# Substitutions in an antibody Fv modelled against serine acetyltransferase

Target, serine acetyltransferase from Hyphomicrobiales: MNIILRESAMQKIENELMRTVGLKQLVREDLEVNQRDWGRPGTRAAVVYRFGVWARSREHGLTRFIFSALHSLVNRYIRNVYGIEISPTAKIGRRLHIGHQGGIVIHRHATIGDDLLIRQGVTLGIGGIDRREFGPEFAPVLGDRVDLGVGAVVMGKVRIGNDVKIGPNAVVVTDVPDSTTVMAPPSRFMSRPKAD

Starting Fv: VH: EVKLQESGPSLVKPSQTLSLTCSVTGDSIEDGWWSWIRQFPGNRLEYMGFVLYRRVTYYNPSLKSRISITRDTSKNQYYLDLNSVTTEDTAVYYCANGGLAYWGQGTTVTVSS VL: DIELTQSPATLSVTPGNSVSISCRASQSLQIPSKENRLFWYQQKSHESPRLLIKYASTLLSGIPSRFSGSGSGTDFTLSINSVETEDLAVYFCQQSYQLPFTFGGGTKLEIK

Structure prediction before any mutation:
Amino acid sequence: MNIILRESAMQKIENELMRTVGLKQLVREDLEVNQRDWGRPGTRAAVVYRFGVWARSREHGLTRFIFSALHSLVNRYIRNVYGIEISPTAKIGRRLHIGHQGGIVIHRHATIGDDLLIRQGVTLGIGGIDRREFGPEFAPVLGDRVDLGVGAVVMGKVRIGNDVKIGPNAVVVTDVPDSTTVMAPPSRFMSRPKAD
Amino acid sequence: EVKLQESGPSLVKPSQTLSLTCSVTGDSIEDGWWSWIRQFPGNRLEYMGFVLYRRVTYYNPSLKSRISITRDTSKNQYYLDLNSVTTEDTAVYYCANGGLAYWGQGTTVTVSS
Amino acid sequence: DIELTQSPATLSVTPGNSVSISCRASQSLQIPSKENRLFWYQQKSHESPRLLIKYASTLLSGIPSRFSGSGSGTDFTLSINSVETEDLAVYFCQQSYQLPFTFGGGTKLEIK
């Protein structure tokens, strides 16, 4: 088998932000919003994401393959140890702020604007709407300056506007207008049935 | 291809808990969005709720605190528990995926003394 | 909750003729990208609902081309061109604009 001709392993991706702003500046901005602390899992995850996008954007096939393989190894560590799962195919804007770690999933087709704040336990996913709609146009689209609270879930073909705050454990499966705060309902009290 | 199949009792007495199982084949339920819908006599459909990842659920407010939807990924099954049933809960119960594109065959549940 | 009002409740038609079923929503189902979060289902006797049309107008693969959907905002129409005897069913609209998802009351199509 000719490894150089295996298109899936060497697939170039196009990322307008990486092309116009560049790896160095994107990483610098990510570092600033993550408190300039390279030791934080969130910082490392953001940097590894940007490196992954950069690697998949290389023009030369051999270079793209080598750096993409390196990214895959490091990204596996980020995912398995820190619990932060981000694909280089996700389109995430400038200044990615990852507040904590653990249980963070950003779907590979998600599109997100600038200045995202994402906390632990947050899922941006596509599953459950319609398996026949598994593609980029069916993943969440988030605007700029979205603030995702602990454990929030954004699922399916939805648009989240700019300046939206999604509160802890809120479940968002429909569109949210700009400048809106979404809050989860209060806890429910549910009586357990007696045996028999 | 994804197939869903409901199972459980067809007759439940008032005040008891209705418990149904949906068995899913052809796909793993681990990453999916899984729903329950019921259809009353006279054809009216009501969306009951869903389960997403093991900790995330949604329940229709019309069911208040009576409903619970859970899952067991090792059995590839998810479940409906409806507490304190009345004759008004008599319906055909369907499981379905989140986009409501794949439905089970439905199971008829009658609530009567 | 978003109410979906279907009309008529019952519709009788001779095979070969065309019919239209109306669904009116209590609020707009159109998102900013102009997509409408409305779906059409067919339910034959003793069967579960079958998805026919997604997003108001997109016909699913495997559904006969005589079915079509139109409308936007609050007013939607399911059309069946040249009805066949196998189209005997109850037809429902459903919205996914907001939770809880809701269904129309159904329209029973009868074949004369």
């Amino acid at each position: 088998m000719n490894i150089i001709l295996r298109e899936s392993a060497m697939q170039k991706i196009e990322n307008e932000l990486m092309r116009t702003v560049g790896l160095k500046q994107l990483v610098r901005e990510d570092l600033e919003v993550n408190q300039r602390d390279w030791g934080r899992p969130g910082t490392r995850a953001a940097v590894v994401y940007r490196f992954g996008v950069w690697a998949r954007s290389r023009e030369h096939g051999l270079t793209r393959f080598i750096f993409s393989a390196l990214h895959s190894l490091v990204n596996r560590y980020i995912r398995n140890v820190y619990g932060i799962e981000i694909s280089p195919t996700a389109k995430i804007g400038r200044r990615l702020h990852i507040g904590h770690q653990g249980g963070i999933v950003i779907h590979r087709h998600a599109t997100i604007g600038d200045d995202l704040l994402i906390r632990q336990g947050v899922t941006l996913g596509i599953g459950g709407i319609d398996r026949r709609e598994f593609g980029p146009e069916f993943a969440p689209v988030l605007g700029d300056r979205v603030d995702l609270g602990v454990g929030a879930v954004v699922m399916g073909k939805v648009r989240i506007g700019n300046d939206v705050k999604i509160g802890p454990n809120a479940v968002v499966v429909t569109d949210v207008p700009d400048s809106t705060t979404v809050m989860a309902p209060p806890s429910r009290f549910m009586s357990r049935p007696k045996a028999d | 291809e994804v197939k869903l199949q409901e199972s459980g009792p067809s007759l439940v007495k008032p005040s008891q808990t209705l418990s149904l199982t949906c068995s899913v084949t052809g796909d793993s339920i681990e990453d999916g969005w899984w729903s329950w819908i019921r259809q009353f006599p006279g054809n009216r459909l009501e969306y009951m709720g869903f389960v997403l990842y093991r900790r995330v659920t949604y329940y229709n407010p019309s069911l208040k605190s009576r409903i619970s939807i859970t899952r067991d990924t090792s059995k590839n099954q998810y479940y409906l528990d409806l507490n304190s049933v009345t004759t008004e809960d008599t319906a055909v119960y369907y499981c379905a995926n989140g986009g409501l594109a794949y439905w089970g065959q439905g199971t008829t549940v009658t609530v009567s003394s | 909750d978003i109410e979906l009002t279907q009309s008529p409740a019952t519709l009788s038609v001779t095979p070969g003729n065309s019919v239209s079923i109306s669904c009116r929503a209590s609020q707009s189902l159109q998102i900013p990208s102009k997509e409408n979060r409305l779906f059409w289902y067919q339910q034959k006797s003793h069967e579960s609902p079958r998805l026919l049309i997604k997003y108001a107008s997109t016909l699913l693969s495997g559904i006969p081309s005589r079915f079509s959907g139109s409308g936007s905002g609050t007013d939607f129409t399911l059309s069946i061109n040249s009805v066949e005897t196998e189209d005997l069913a109850v037809y429902f609209c459903q919205q996914s604009y907001q939770l809880p998802f809701t269904f129309g009351g159904g329209t029973k199509l009868e074949i004369k």

In the starting model, heavy-chain Trp33, CDR-H2 and light-chain Leu99 cover a largely hydrophobic target patch formed by Thr123, Val153, Met155, Val171 and Val173. Light-chain CDR-L1 meets target Lys157 and Asp175, while heavy-chain framework residues reach target Arg188. Numbering is sequential along each chain, without an antibody numbering scheme.

All structures and binding effects here are computed, not measured. Each trial modifies the running best, initially the starting Fv, and is compared with it.

## Trial 1: CDR-H2 and CDR-L1

Heavy-chain F50L/V56I with light-chain R37N is predicted to be deleterious. Beforehand, heavy-chain Phe50 and Val56 rest against target Val171, and light-chain Arg37 forms a salt bridge with target Asp175 and a hydrogen bond to the Lys157 backbone. Asparagine is shorter and uncharged, so it probably cannot do both, but the variant has no reliable pose to confirm this.

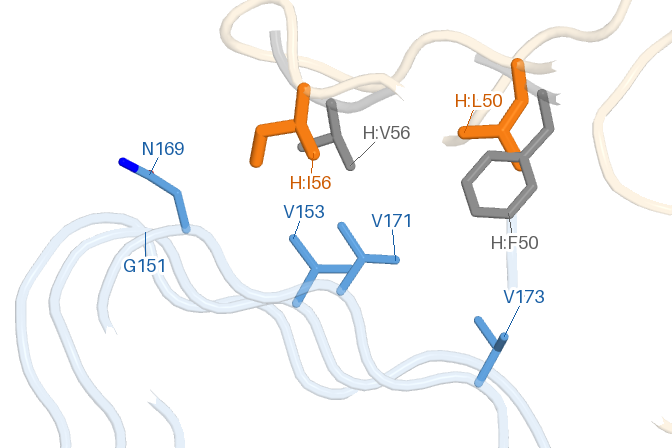
Heavy-chain F50L/V56I near target Val153, Val171 and Val173, with old side chains gray, new ones orange and target residues blue. Throughout, dashed lines are the polar contacts of just the one model drawn; only those that persist from model to model count as bonds in the text.

## Trial 2: CDR-L1

With light-chain P32L/K34S, computed binding goes up sharply. Pro32 only grazes target Asp175, whereas Leu32 lies against Arg159. Lys34 has no stable partner, whereas Ser34 hydrogen-bonds to Asp175. Neighboring light-chain Ile31 also gains target Pro177, suggesting a better-seated loop, although the substitutions cannot be credited separately. This variant becomes the running best.

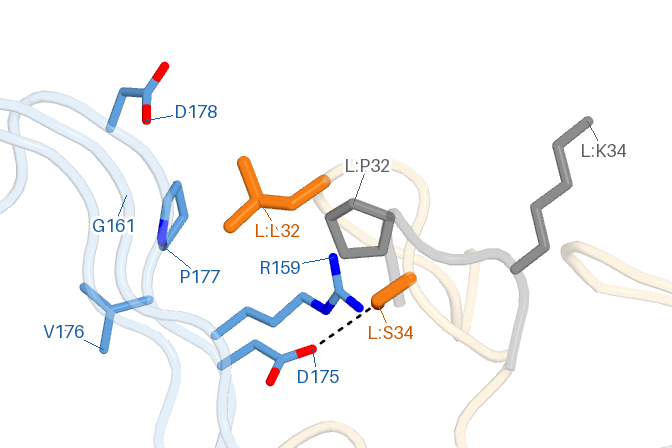
Light-chain P32L/K34S near target Arg159, Asp175 and Pro177.

## Trial 3: CDR-H1 and CDR-L1

Heavy-chain G26R with light-chain R37Y is far inferior by the score. No dependable pose emerges. Tyrosine cannot reproduce the salt bridge from light-chain Arg37 to target Asp175, and heavy-chain Arg26 adds positive charge where glycine skims target Arg132. Either could contribute.

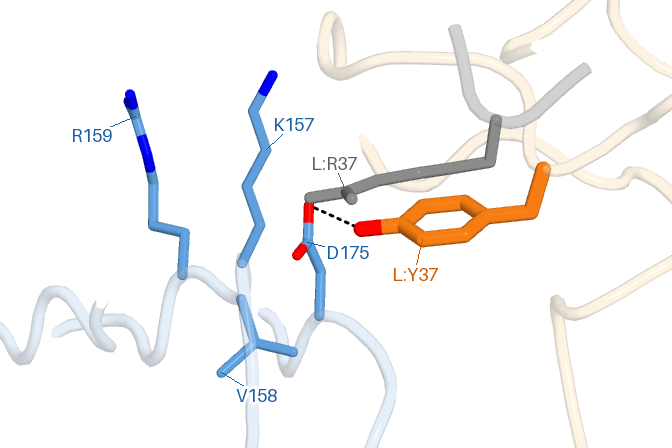
Light-chain R37Y near target Lys157, Arg159 and Asp175.

## Trial 4: CDR-L3

Light-chain Y97R makes the modelled interaction stronger. Tyr97 brushes target Thr174, and Arg97 only brushes Thr174 and Asp175, so direct contacts explain little. Elsewhere, light-chain Leu32 gains target Ile160 and Gly161, and Tyr55 gains Lys157, while the heavy chain loses hydrogen bonds to target Asp130 and its Tyr53 contact with Met155. The effect may be indirect. Arg97 is carried forward.

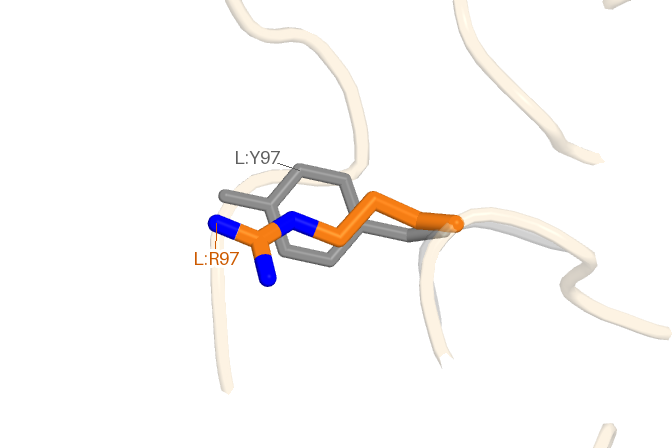
Light-chain Y97R, with no target residue close enough to be drawn.

## Trial 5: CDR-H2

For heavy-chain L52F/Y53Q/R54K, the predicted effect is strongly negative. In the running best, Leu52 contacts target Met155, Tyr53 packs and hydrogen-bonds with Thr123, and Arg54 hydrogen-bonds to the backbone of Gly121 and Gly151. Glutamine lacks the ring and lysine lacks arginine's branched donor group, but the variant cannot be placed confidently, leaving the cause open.

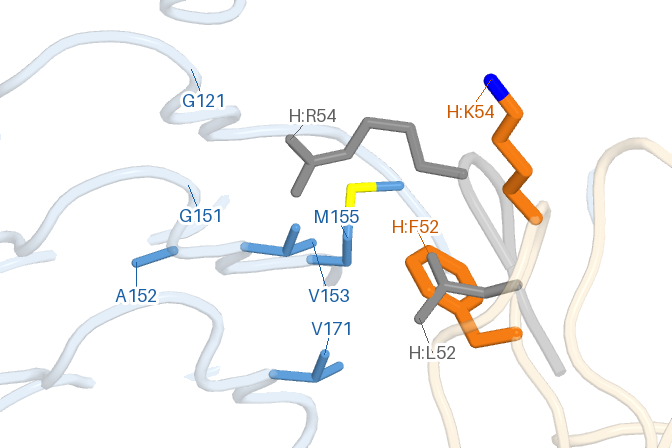
Heavy-chain L52F/R54K near target Gly121, Gly151 and Met155.

## Trial 6: The heavy-chain CDRs

Computed binding goes down with heavy-chain W33I/L52V/Y102S. Ile33 keeps tryptophan's contact with target Val173 and adds Gly128, but Val52 scarcely reaches Met155, and Ser102 loses tyrosine's light contact with target residues 130–132. Heavy-chain Tyr53 also stops packing against target Thr123. The smaller side chains probably fill the interface less well.

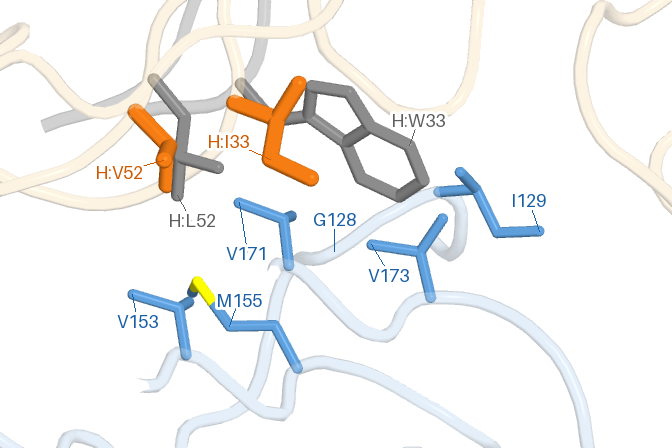
Heavy-chain W33I/L52V near target Gly128, Met155 and Val173.

## Trial 7: CDR-H2, CDR-L1 and CDR-L3

Heavy-chain Y53D with light-chain I31V/L99K is predicted to be highly deleterious. The model finds no trustworthy pose. Aspartate removes the ring beside target Thr123, valine shortens the side chain lying on Asp175 and Pro177, and lysine brings charge to where leucine covers Val173. Lost nonpolar packing is a plausible common cause.

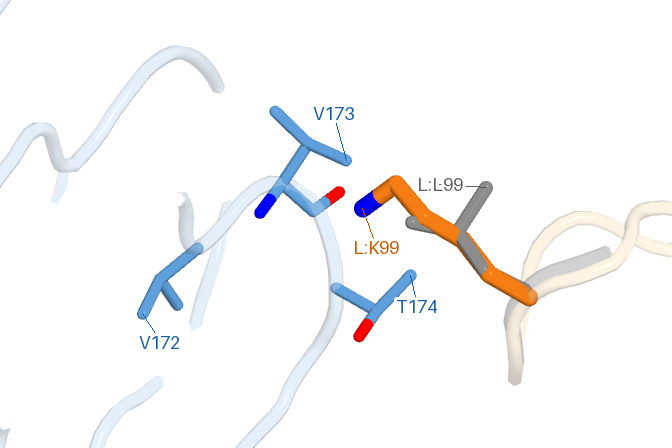
Light-chain L99K, laid onto the earlier design's pose, near target Val172, Val173 and Thr174.

## Trial 8: CDR-H3 and CDR-L1

The modelled interaction gets much weaker with heavy-chain G98N and light-chain L32R/S33R. Light-chain Leu32 lies along target Arg159, Ile160 and Gly161 and makes a backbone hydrogen bond to Arg159. Arg32 keeps only the packing on Arg159, with like charges now close together. Light-chain Ile31 loses target Pro177, and Ser34 loses its bond to Asp175. Light-chain position 33 still has no partner, and heavy-chain position 98 remains marginal.

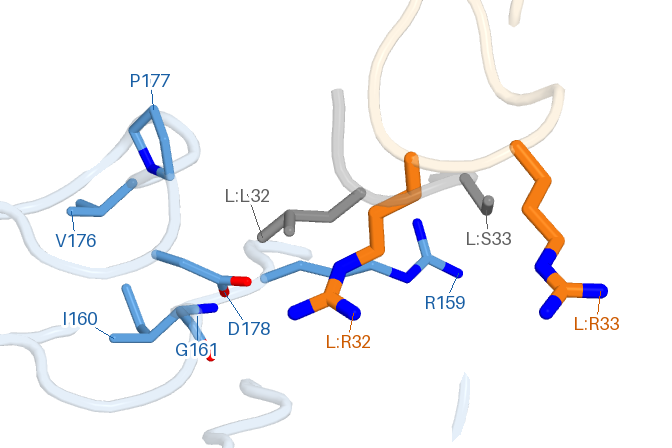
Light-chain L32R/S33R near target Arg159, Ile160 and Gly161.

## Trial 9: CDR-H2, CDR-L1 and CDR-L3

Heavy-chain R54V with light-chain I31H/L99Y is markedly inferior by the score. Valine cannot supply the side-chain hydrogen bonds that arginine offers target Gly121 and Gly151. The light-chain rings may also fit less well than the aliphatic residues against target Pro177 and Val173. With the pose uncertain, both explanations are tentative.

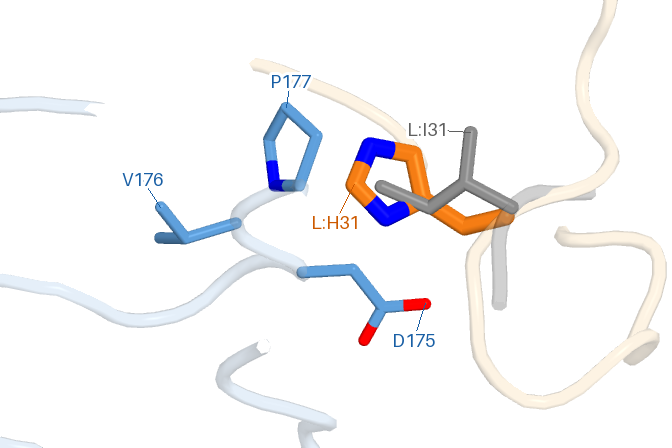
Light-chain I31H near target Asp175, Val176 and Pro177.

## Trial 10: CDR-H1 and CDR-L1

Heavy-chain D27W with light-chain R37L sends computed binding far down. The variant has no credible pose. Heavy-chain Asp27 has no persistent contact in the running best, whereas light-chain Arg37 links target Lys157 and Asp175, which leucine's side chain cannot do. This fits the results with asparagine and tyrosine, although position 37 never changes alone.

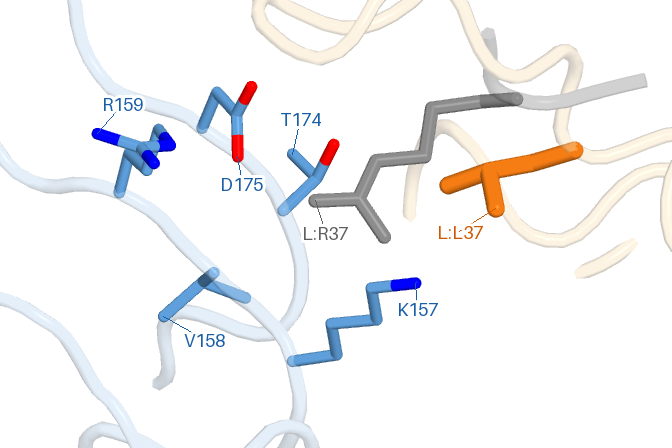
Light-chain R37L near target Lys157 and Asp175.

## Trial 11: CDR-H3 and CDR-L1

The predicted effect of heavy-chain G98A with light-chain L32I is large and negative. Heavy-chain Ala98, like glycine, hardly meets the target. Light-chain Ile32 loses leucine's hold on target Arg159 and only skims Gly161, Val176 and Asp178. The light-chain Ile31 contact with Pro177 and the Ser34 bond to Asp175 disappear again. Since isoleucine is as hydrophobic as leucine, shape may matter here.

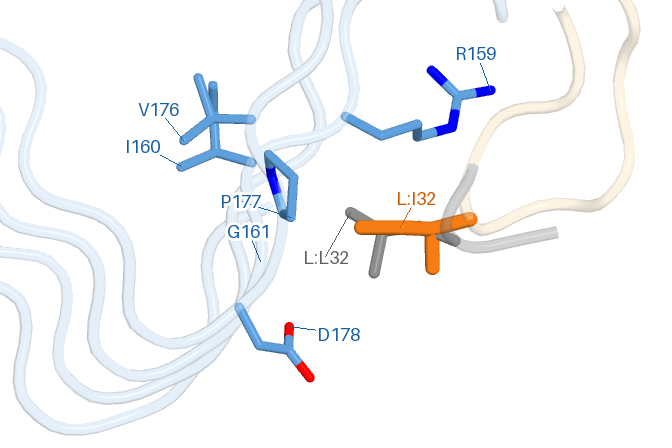
Light-chain L32I near target Arg159, Gly161 and Asp178.

## Trial 12: CDR-H3 and CDR-L1

Heavy-chain N97D with light-chain L32V greatly weakens the modelled interaction. Heavy-chain position 97 stays at the fringe of target Gly128 and Ile129. Light-chain Val32 retains packing on target Arg159 but loses the backbone bond, Ile160 and Gly161. The same Ile31 and Ser34 contacts vanish as with arginine and isoleucine, suggesting that leucine helps position the whole loop, though each variant also changes CDR-H3.

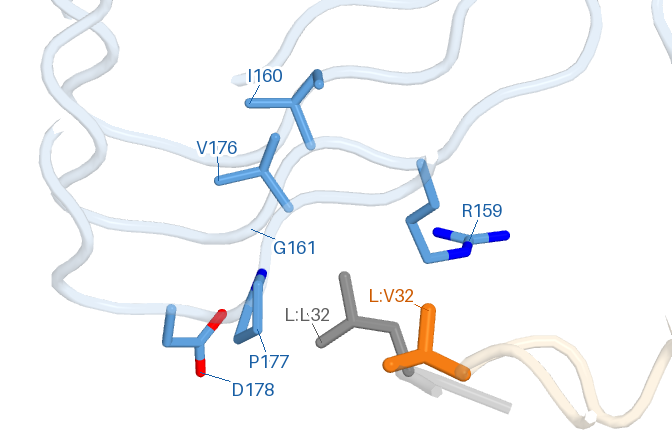
Light-chain L32V near target Arg159, Ile160 and Pro177.

## Trial 13: CDR-H2

Heavy-chain L52M is predicted to be neutral. Leucine contacts target Met155, and the longer, flexible methionine also reaches Val153 and Val171. Heavy-chain Trp33, Asn97 and Gly99 gain hydrogen bonds to target Asp130. These additions bring no clear predicted benefit, and the running best is unchanged.

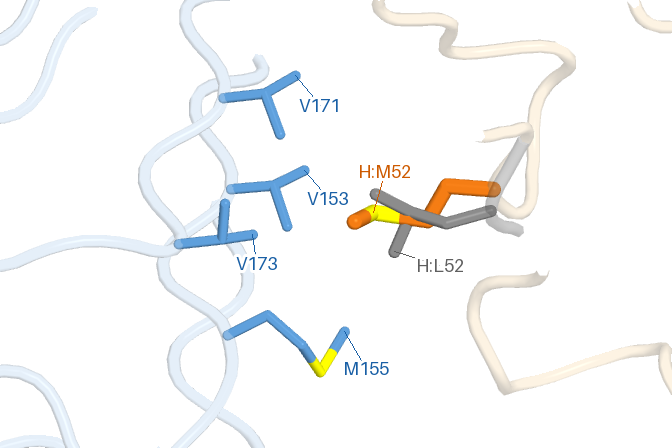
Heavy-chain L52M near target Val153, Met155 and Val171.

## Trial 14: CDR-H2 and CDR-L1

Heavy-chain L52M with light-chain S33D/F39T is superior by the score. Met52 again extends its packing to target Val153 and Val171. Light-chain position 33 remains without a partner, and Thr39 gives up phenylalanine's contact with target Ile129. However, light-chain Lys54 and Tyr55 gain contacts with target Glu133, and Leu60 with Arg132.

Because L52M alone is neutral, the gain appears to need at least one light-chain substitution, perhaps because the smaller Thr39 lets this target loop settle differently. All three substitutions enter the running best.

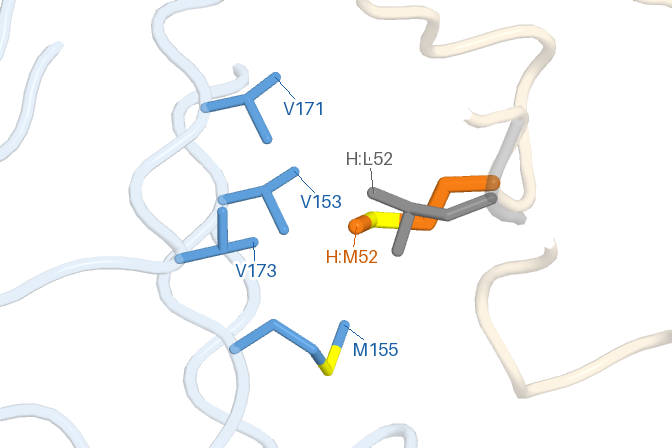
Heavy-chain L52M beside target Val153, Met155, Val171 and Val173.

## Trial 15: CDR-L2

Light-chain S61T leaves computed binding essentially unchanged. Both serine and threonine only graze target Arg132, so the extra methyl group seems to have little to act on. Heavy-chain Tyr102 loses a hydrogen bond to target Asp130 without evident cost. The substitution is not retained.

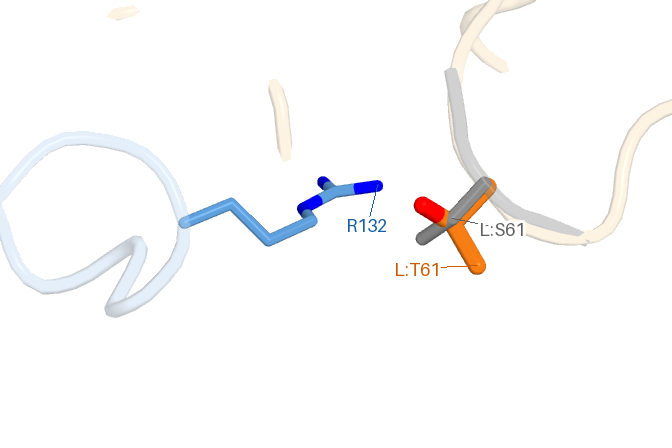
Light-chain S61T near target Arg132.

## The resulting design

The best design comes from trial 14 and carries heavy-chain L52M and light-chain P32L/S33D/K34S/F39T/Y97R. It is far superior to the starting Fv by the score, and its modelled interface is moderately confident.

Final Fv: VH: EVKLQESGPSLVKPSQTLSLTCSVTGDSIEDGWWSWIRQFPGNRLEYMGFVMYRRVTYYNPSLKSRISITRDTSKNQYYLDLNSVTTEDTAVYYCANGGLAYWGQGTTVTVSS VL: DIELTQSPATLSVTPGNSVSISCRASQSLQILDSENRLTWYQQKSHESPRLLIKYASTLLSGIPSRFSGSGSGTDFTLSINSVETEDLAVYFCQQSRQLPFTFGGGTKLEIK

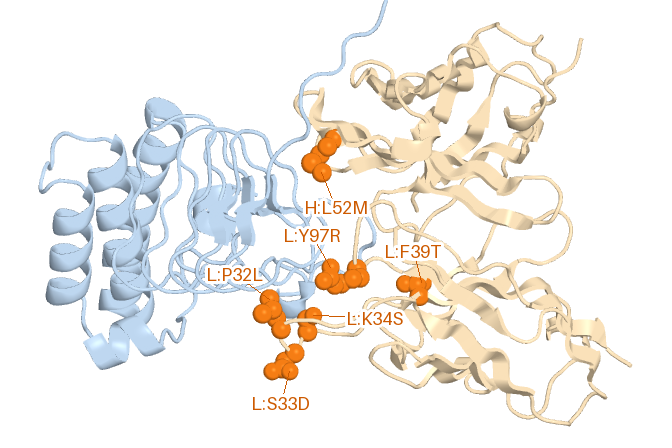
The final complex, with the target pale blue, the binder pale orange and side chains that differ from the start as orange spheres.

## What the predictions favor

On the light chain, the predictions favor aliphatic Ile31 and Leu32 against target Pro177 and Arg159, a small hydrogen-bonding Ser34 at Asp175, and positively charged Arg37 linking Asp175 to the Lys157 backbone. Glu35 complements target Lys157, while Lys54 and Tyr55 engage Glu133. Arg97 is favored over tyrosine despite little direct contact.

The target's hydrophobic patch is best served by nonpolar cover from heavy-chain Trp33, Phe50, Val56 and leucine or methionine at 52, together with light-chain Leu99. At its edge, the predictions favor retaining heavy-chain Tyr53 against Thr123 and Arg54 as a donor to the Gly121 and Gly151 backbone.

They argue against replacing light-chain Arg37, putting arginine or β-branched residues at light-chain 32, and shrinking or charging the side chains over the patch. Most of these cautions rest on combined substitutions, so individual contributions remain uncertain. Extra contacts alone, as with heavy-chain L52M, do not ensure stronger predicted binding.